The target is the epsilon chain of ATP synthase, a small subunit of the enzyme's central stalk. Its site is a largely hydrophobic surface of beta strands and adjoining loops, with several acidic residues.

Target sequence: MSALKVELVAADRKVWEGEAASVSARSIDGELGILPGHTPLLGVLVTGDVRIHTGGGTETVTIDSGFLSVDHDRVVIVADNVDAASLTSAQTA

Starting antibody Fv: VH: QVQLVQSGAEVKKPGASVKVSCKAFGYTSTTYVSHWVRQAPGQGLEWVGWIIFLVGLTNYAQKFQGRVTMTRDTSISTAYMELSRLRSDDTAVYYCARLPLGPSLNYIWGQGTMVTVSS VL: DIQMTQSPSSVSASVGDRVTIACRASESVSSLLNWYQQRPGKAPQLLIYAASSLQSGVPSRFSGSGSGTDFTLTINSLQPEDFATYYCQQLKSIPFTFGGGTKLEIK

Backbone model:
């Protein structure tokens, strides 16, 4: 089963963690879409929505700026400000 | 204005290790990527790797896999690069840098750290 | 790895000239390309990011263009302080490789 392992972090906390089928975000180079098997990438994110497409639906968060790393199906999204009211971790501690 | 200040020059023998520090001063956040770049005397720039400062996740150029370790201490706004099993062709100036996250933000380079490897 | 090829490797020009420096990627890097100026004994300084965006504080005689695989840095009305080495760097994929550099000499 191909899945992404996703972490979304802000300056002081891990905001969301879980598995996803895909992640999309707005980068300085246009819309960025990540599927399992994506080559290693470090993308610069601009103001906009990050969409995390899970088996349970789409989690959407709005960020002001940040970056996205993908390597070997691990996706890490780092942002200064995150509107995370609608996000849930699939397995939170 | 953010400033990156690196540790002082090092002279090492072949086979030793070196650890270079890069401390951020001024108005800073922890949500950046620290890049490391080196330049041998009279040569061009060579990317070594990055560390995501907040989470400590790293990625290294294949050429340095197994010899480089990047770490950080968020409590003192400092990133580190350690290079082991040094050889003479590791003689270079090692730079830490932040690449832009957006227009005019977070672009800075440290002053460089000369590492000389000689017997 | 994406290979970045710069040309020419060196150039001599007179004050007031227009100089162009080329950078070619072995595969598309879209617009994820930076240009740097490095004076002897100094850290590199960013001139252009995202192929064409001028960094704050950089004189307007510098400009960048291109996307995909072919990029140029242009210096209009060359000044004596522009003596330096210029590097491109792609930021599309790891490792974030640099071009080999172009030494600019003012004659």
């Amino acid at each position: 089963m191909s899945a992404l392992k996703v972490e979304l972090v802000a300056a002081d906390r891990k905001v969301w963690e879980g598995e996803a089928a895909s992640v999309s975000a707005r980068s300085i180079d246009g819309e960025l879409g990540i599927l399992p098997g994506h080559t290693p990438l470090l993308g610069v994110l601009v103001t906009g929505d990050v969409r995390i497409h899970t088996g349970g639906g789409t989690e959407t968060v709005t960020i002001d700026s940040g970056f996205l790393s993908v390597d070997h199906d691990r996706v890490v999204i780092v942002a200064d400000n995150v509107d995370a009211a609608s996000l849930t971790s699939a397995q939170t501690a | 204005q953010v400033q990156l200040v690196q540790s002082g020059a090092e002279v090492k023998k072949p086979g030793a290790s070196v650890k270079v520090s890069c401390k951020a001063f001024g108005y800073t956040s922890t949500t950046y990527v620290s890049h490391w770049v080196r330049q041998a005397p009279g040569q061009g720039l060579e990317w070594v790797g990055w560390i995501i400062f907040l989470v400590g996740l790293t990625n290294y150029a294949q050429k340095f896999q197994g010899r480089v370790t990047m770490t950080r201490d968020t409590s003192i706004s400092t990133a580190y690069m350690e290079l082991s099993r040094l050889r003479s062709d590791d003689t270079a100036v090692y730079y830490c840098a932040r690449l832009p996250l957006g227009p005019s933000l977070n672009y800075i380079w440290g002053q460089g750290t000369m590492v000389t490897v000689s017997s | 790895d994406i290979q970045m090829t710069q040309s020419p490797s060196s150039v001599s020009a007179s004050v007031g000239d227009r100089v162009t420096i080329a950078c070619r990627a072995s595969e598309s890097v879209s617009s994820l390309l930076n240009w740097y100026q490095q004076r002897p004994g100094k850290a590199p300084q960013l001139l252009i990011y995202a192929a064409s965006s001028l960094q704050s504080g950089v004189p307007s005689r510098f400009s960048g263009s291109g996307s995909g695989t072919d990029f140029t840095l242009t210096i209009n009305s060359l000044q004596p302080e522009d003596f330096a080495t210029y590097y491109c760097q792609q930021l599309k994929s790891i490792p974030f490789t640099f071009g080999g550099g172009t030494k600019l000499e003012i004659k």

Binder residues are marked heavy or light, and all others belong to the target. Numbering is sequential along each chain and follows no antibody scheme. All structures are modelled, and each outcome is a prediction drawn from them rather than a measurement.

## Trial 1: heavy V55W

With heavy V55W in CDR-H2, the binder is far less likely to bind, by the model. Valine rests against V9, whereas the tryptophan variant cannot be placed reliably, perhaps because the ring lacks room. The start remains the working design.

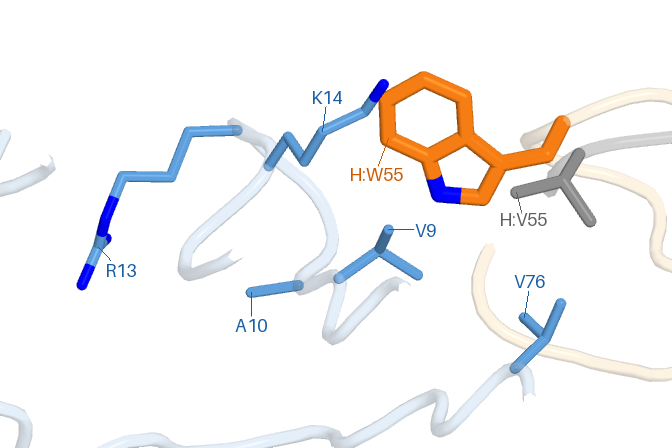
Heavy V55W near V9, A10 and V76, with the old side chain gray, the new one orange and target residues blue. The close-ups each come from a single predicted structure, whose polar contacts are dashed; the description keeps to bonds found in a majority of the models.

## Trial 2: heavy L54G

The neighboring swap, heavy L54G, is expected to hurt. Leucine covers V9 and A11, while glycine only grazes D12. Contacts gained elsewhere apparently fail to make up for the lost hydrophobic cover, and leucine stays.

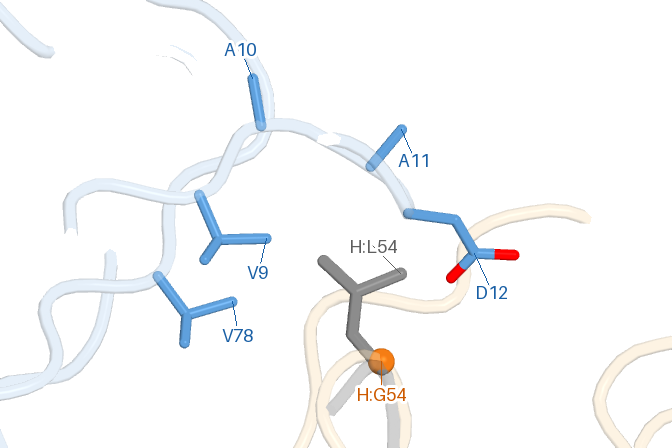
Heavy L54G with target V9, A11 and D12.

## Trial 3: heavy Y32S

Predicted affinity rises with heavy Y32S in CDR-H1, and the swap enters the working design. Neither side chain does more than brush F67, so the effect is probably indirect. Heavy L54 now reaches V78, heavy L99 meets F67 and heavy L101 meets D80, although heavy I52 leaves F67. The smaller residue may let the surrounding loops settle closer.

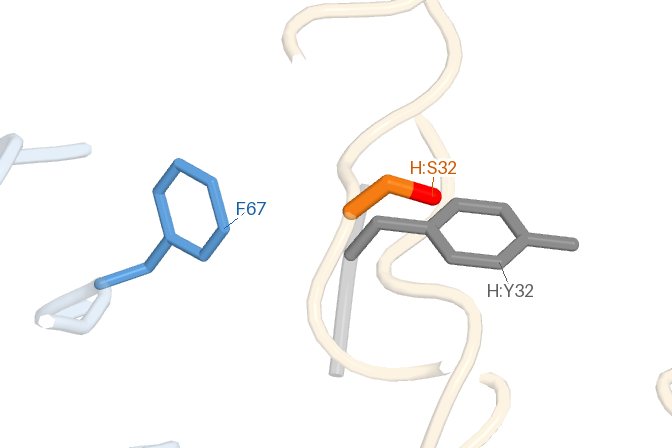
Heavy Y32S beside target F67.

## Trial 4: heavy L101A

Heavy L101A in CDR-H3 is favored by the calculation and is carried forward. Leucine lies against G66, F67 and D80; alanine keeps F67, while heavy T31 gains A79. A short side chain plausibly relieves crowding against this strand.

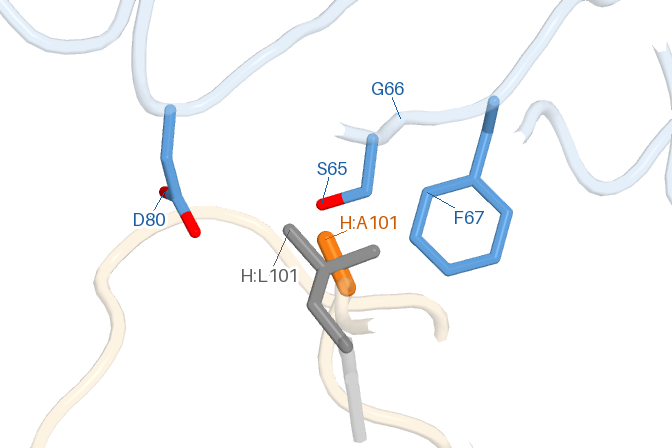
Heavy L101A with target G66, F67 and D80.

## Trial 5: heavy N59K

The modelled interface deteriorates with heavy N59K in CDR-H2, so asparagine stays. Its hydrogen bond to D71 gives way to packing and a salt bridge with the same residue. These contacts do not explain the decline, though burying a flexible, charged side chain can cost more than an ion pair returns.

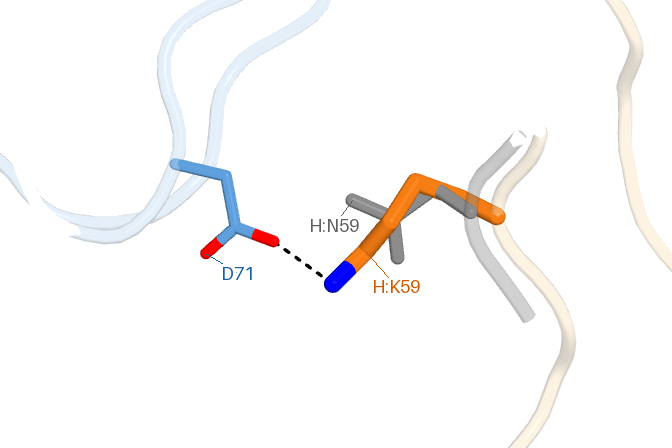
Heavy N59K beside target D71.

## Trial 6: heavy T31I

Heavy T31I in CDR-H1 is expected to help and joins the working design. Isoleucine gives up threonine's hydrogen bonding to D80, keeps its contacts with F67, V78, A79 and D80, and adds A11. Nonpolar cover seems to be worth more here than the polar interaction.

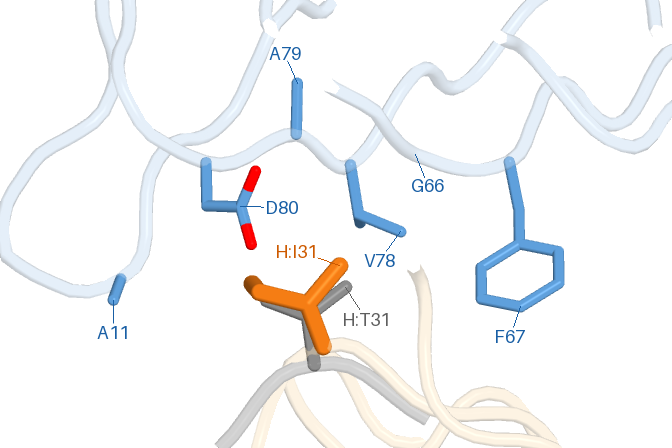
Heavy T31I among target A11, F67, V78, A79 and D80.

## Trial 7: light S31N

Light S31N in CDR-L1 leaves predicted affinity about level and is not kept. Both residues merely skim D29. The adjacent light S30 loses its hydrogen bond to D29, which suggests that this bond contributes little.

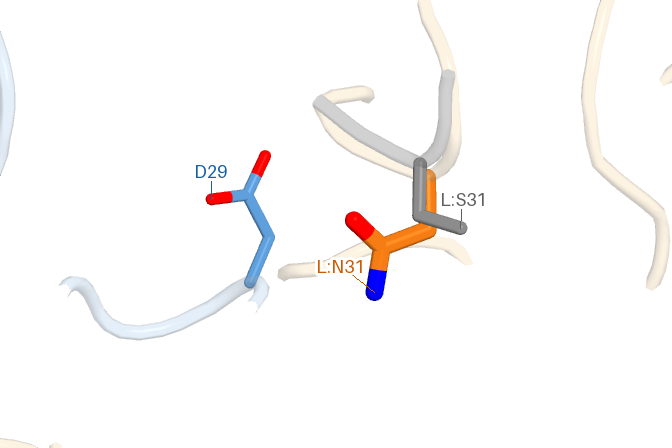
Light S31N beside target D29.

## Trial 8: heavy I31V

The calculation is indifferent to heavy I31V, and isoleucine remains. Valine no longer reaches A11 but still meets F67, V78, A79 and D80. Since valine resembles threonine in shape, nonpolar character probably matters more than the extra reach.

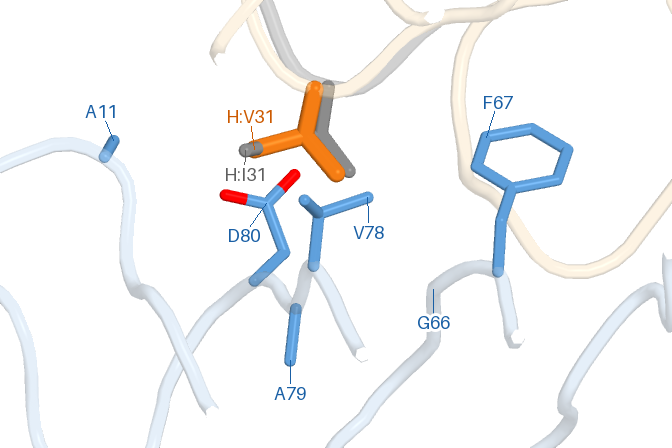
Heavy I31V with target A11, F67, V78, A79 and D80.

## Trial 9: heavy I31Y

Predicted affinity falls with heavy I31Y, which is set aside. Tyrosine hydrogen-bonds to the A11 backbone and retains V78, A79 and D80, but loses F67. Heavy L54 also shifts from V9 and A11 to D12, and light S30 loses its bond to D29. The large ring appears to disturb the neighboring hydrophobic packing.

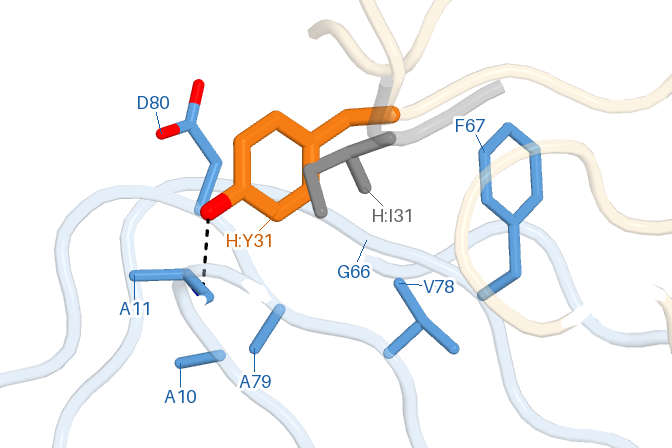
Heavy I31Y near target A11, F67, V78 and D80.

## Trial 10: heavy I52F

With heavy I52F in CDR-H2, the binder is about as likely to bind, by the model. Isoleucine touches V78, while phenylalanine also spans L42, F67, S69 and V76; the bond from light S30 to D29 is lost. The contacts leave unclear why wider coverage brings no gain, and isoleucine stays.

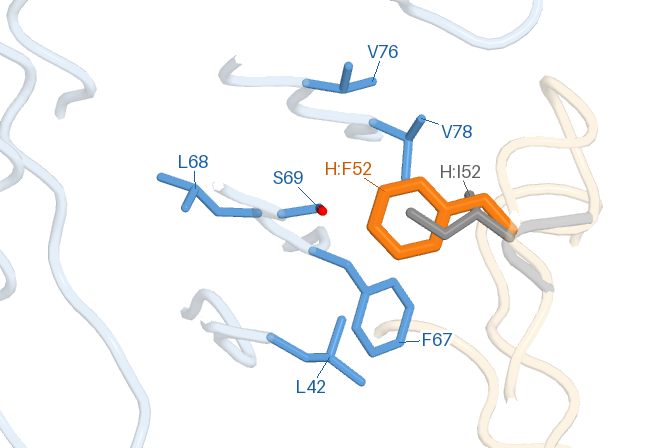
Heavy I52F among target L42, F67, S69, V76 and V78.

## Trial 11: heavy V33F

Heavy V33F in CDR-H1 is strongly disfavored by the calculation. Valine nestles against L42 and F67, but phenylalanine yields no dependable bound arrangement. The space is probably too tight for a ring, and the working design keeps valine.

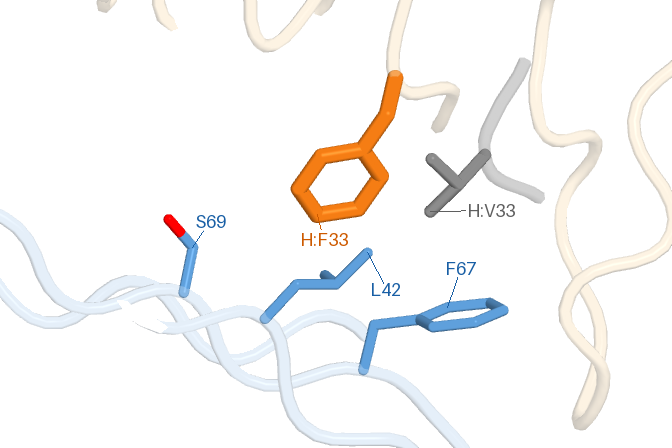
Heavy V33F with target L42, F67 and S69.

## Trial 12: light F96L

Predicted affinity holds steady with light F96L in CDR-L3. Phenylalanine leans on L42, whereas leucine makes no lasting target contact, so this interaction appears dispensable. The swap is not adopted.

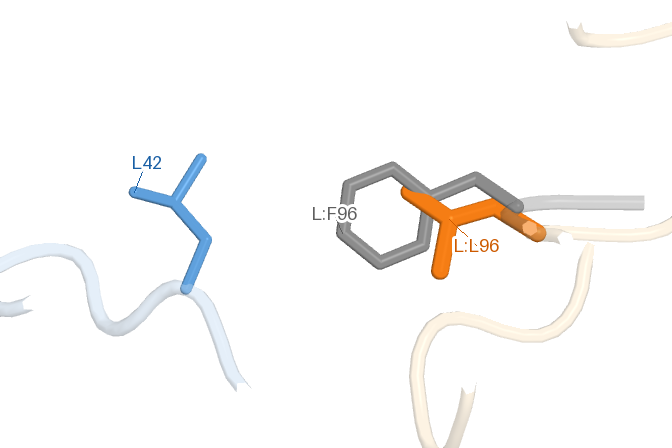
Light F96L beside target L42.

## Trial 13: heavy L99W

Heavy L99W in CDR-H3 is expected to make little difference, and leucine stays. Tryptophan trades F67 for V44, while heavy I31 loses F67 and heavy L105 loses I28. The new contact may roughly offset these losses.

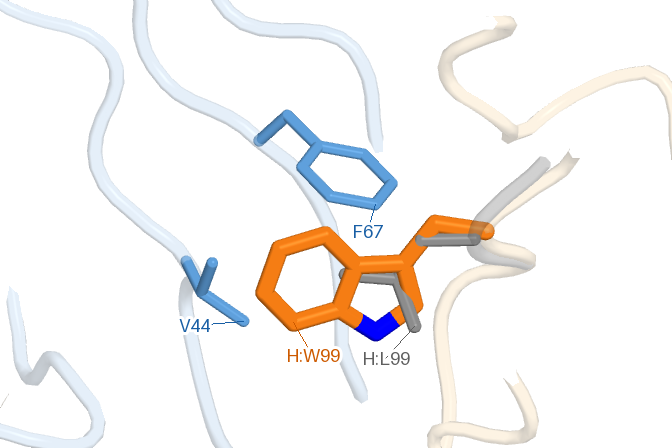
Heavy L99W with target V44 and F67.

## Trial 14: light I94E

Light I94E in CDR-L3 is neutral in the calculation and is left out. Isoleucine only brushes P40, and glutamate is similarly marginal at L42, as suits a tolerant edge position. Heavy W50 loses contact with S69 and heavy N59 its hydrogen bond to D71, without evident cost.

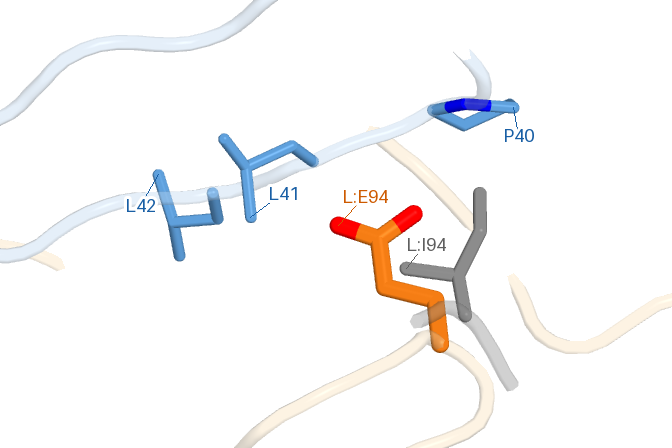
Light I94E near target P40, L41 and L42.

## Trial 15: heavy L99I

The modelled interface fares about the same with heavy L99I, so the working design is unchanged. Leucine's contact with F67 becomes faint with isoleucine, and heavy I31 also loses F67. As with tryptophan, close contact with F67 from this position seems optional.

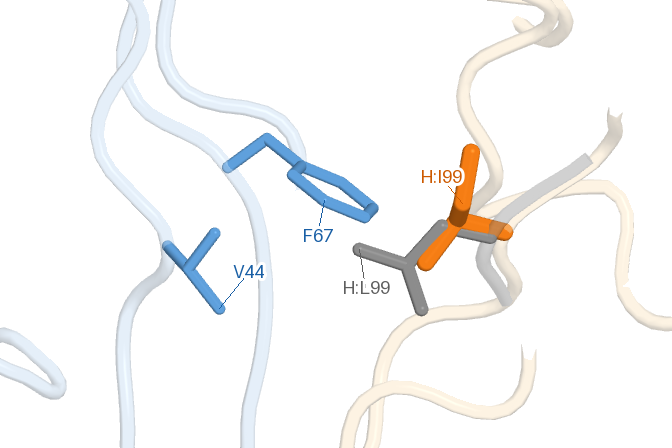
Heavy L99I with target V44 and F67.

## Trial 16: heavy A101Y

Heavy A101Y makes binding less likely, by the model, and is not retained. Alanine sits against S65 and F67 in the working design. Tyrosine contacts S65 and D80 and hydrogen-bonds to their backbones, but leaves F67. The new bonds apparently do not repay the loss of a compact fit.

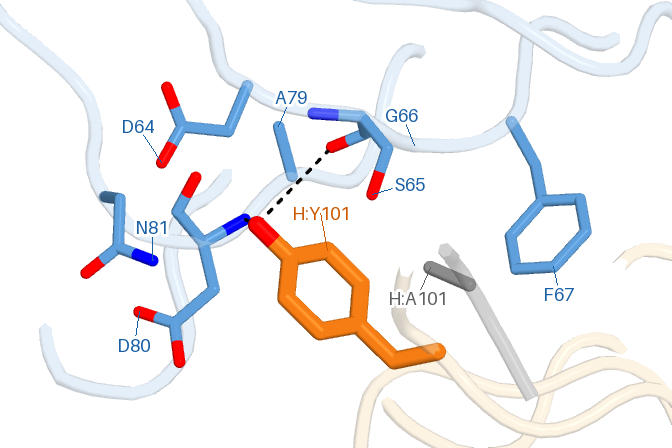
Heavy A101Y among target S65, F67 and D80.

## Trial 17: heavy A101F

Heavy A101F is disfavored by the calculation, and alanine stays. Phenylalanine loses the S65 and F67 contacts and finds no stable replacement. Leucine, tyrosine and phenylalanine all trail alanine, which points to a size limit here.

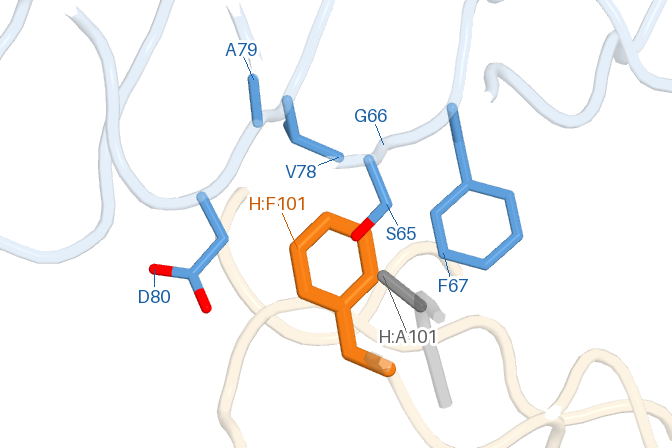
Heavy A101F near target S65, G66 and F67.

## The resulting design

The best design overall carries heavy T31I, heavy Y32S and heavy L101A. Its predicted affinity is far above that of the start, and its interface is modelled with confidence.

Final sequence: VH: QVQLVQSGAEVKKPGASVKVSCKAFGYTSTISVSHWVRQAPGQGLEWVGWIIFLVGLTNYAQKFQGRVTMTRDTSISTAYMELSRLRSDDTAVYYCARLPAGPSLNYIWGQGTMVTVSS VL: DIQMTQSPSSVSASVGDRVTIACRASESVSSLLNWYQQRPGKAPQLLIYAASSLQSGVPSRFSGSGSGTDFTLTINSLQPEDFATYYCQQLKSIPFTFGGGTKLEIK

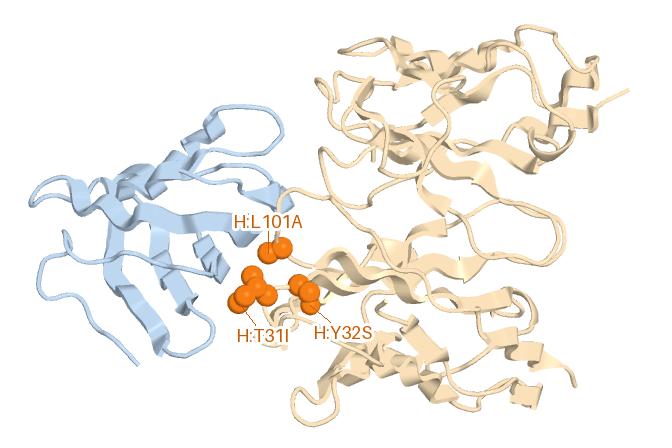
The final complex, with the target pale blue, the binder pale orange and side chains that differ from the start as orange spheres.

## What the target wants

The predictions favor a closely fitted hydrophobic surface, supplied mainly by the heavy chain, over L42, F67 and V78. Heavy 31 suits a branched nonpolar residue, either isoleucine or valine. Valine fits at heavy 33 against L42 and F67, while heavy L54 and heavy V55 cover V9 and V78. Small residues are preferred at heavy 32 and heavy 101, and asparagine does better than lysine at heavy 59, opposite D71.

The swaps to avoid, by the model, are above all phenylalanine at heavy 33 and tryptophan at heavy 55, followed by tyrosine at heavy 31, bulk at heavy 101 and glycine at heavy 54. Heavy 52, heavy 99 and the tested light positions tolerate the swaps tried without benefiting. Across the site, predicted affinity appears to depend more on side-chain size and fit than on added hydrogen bonds or salt bridges.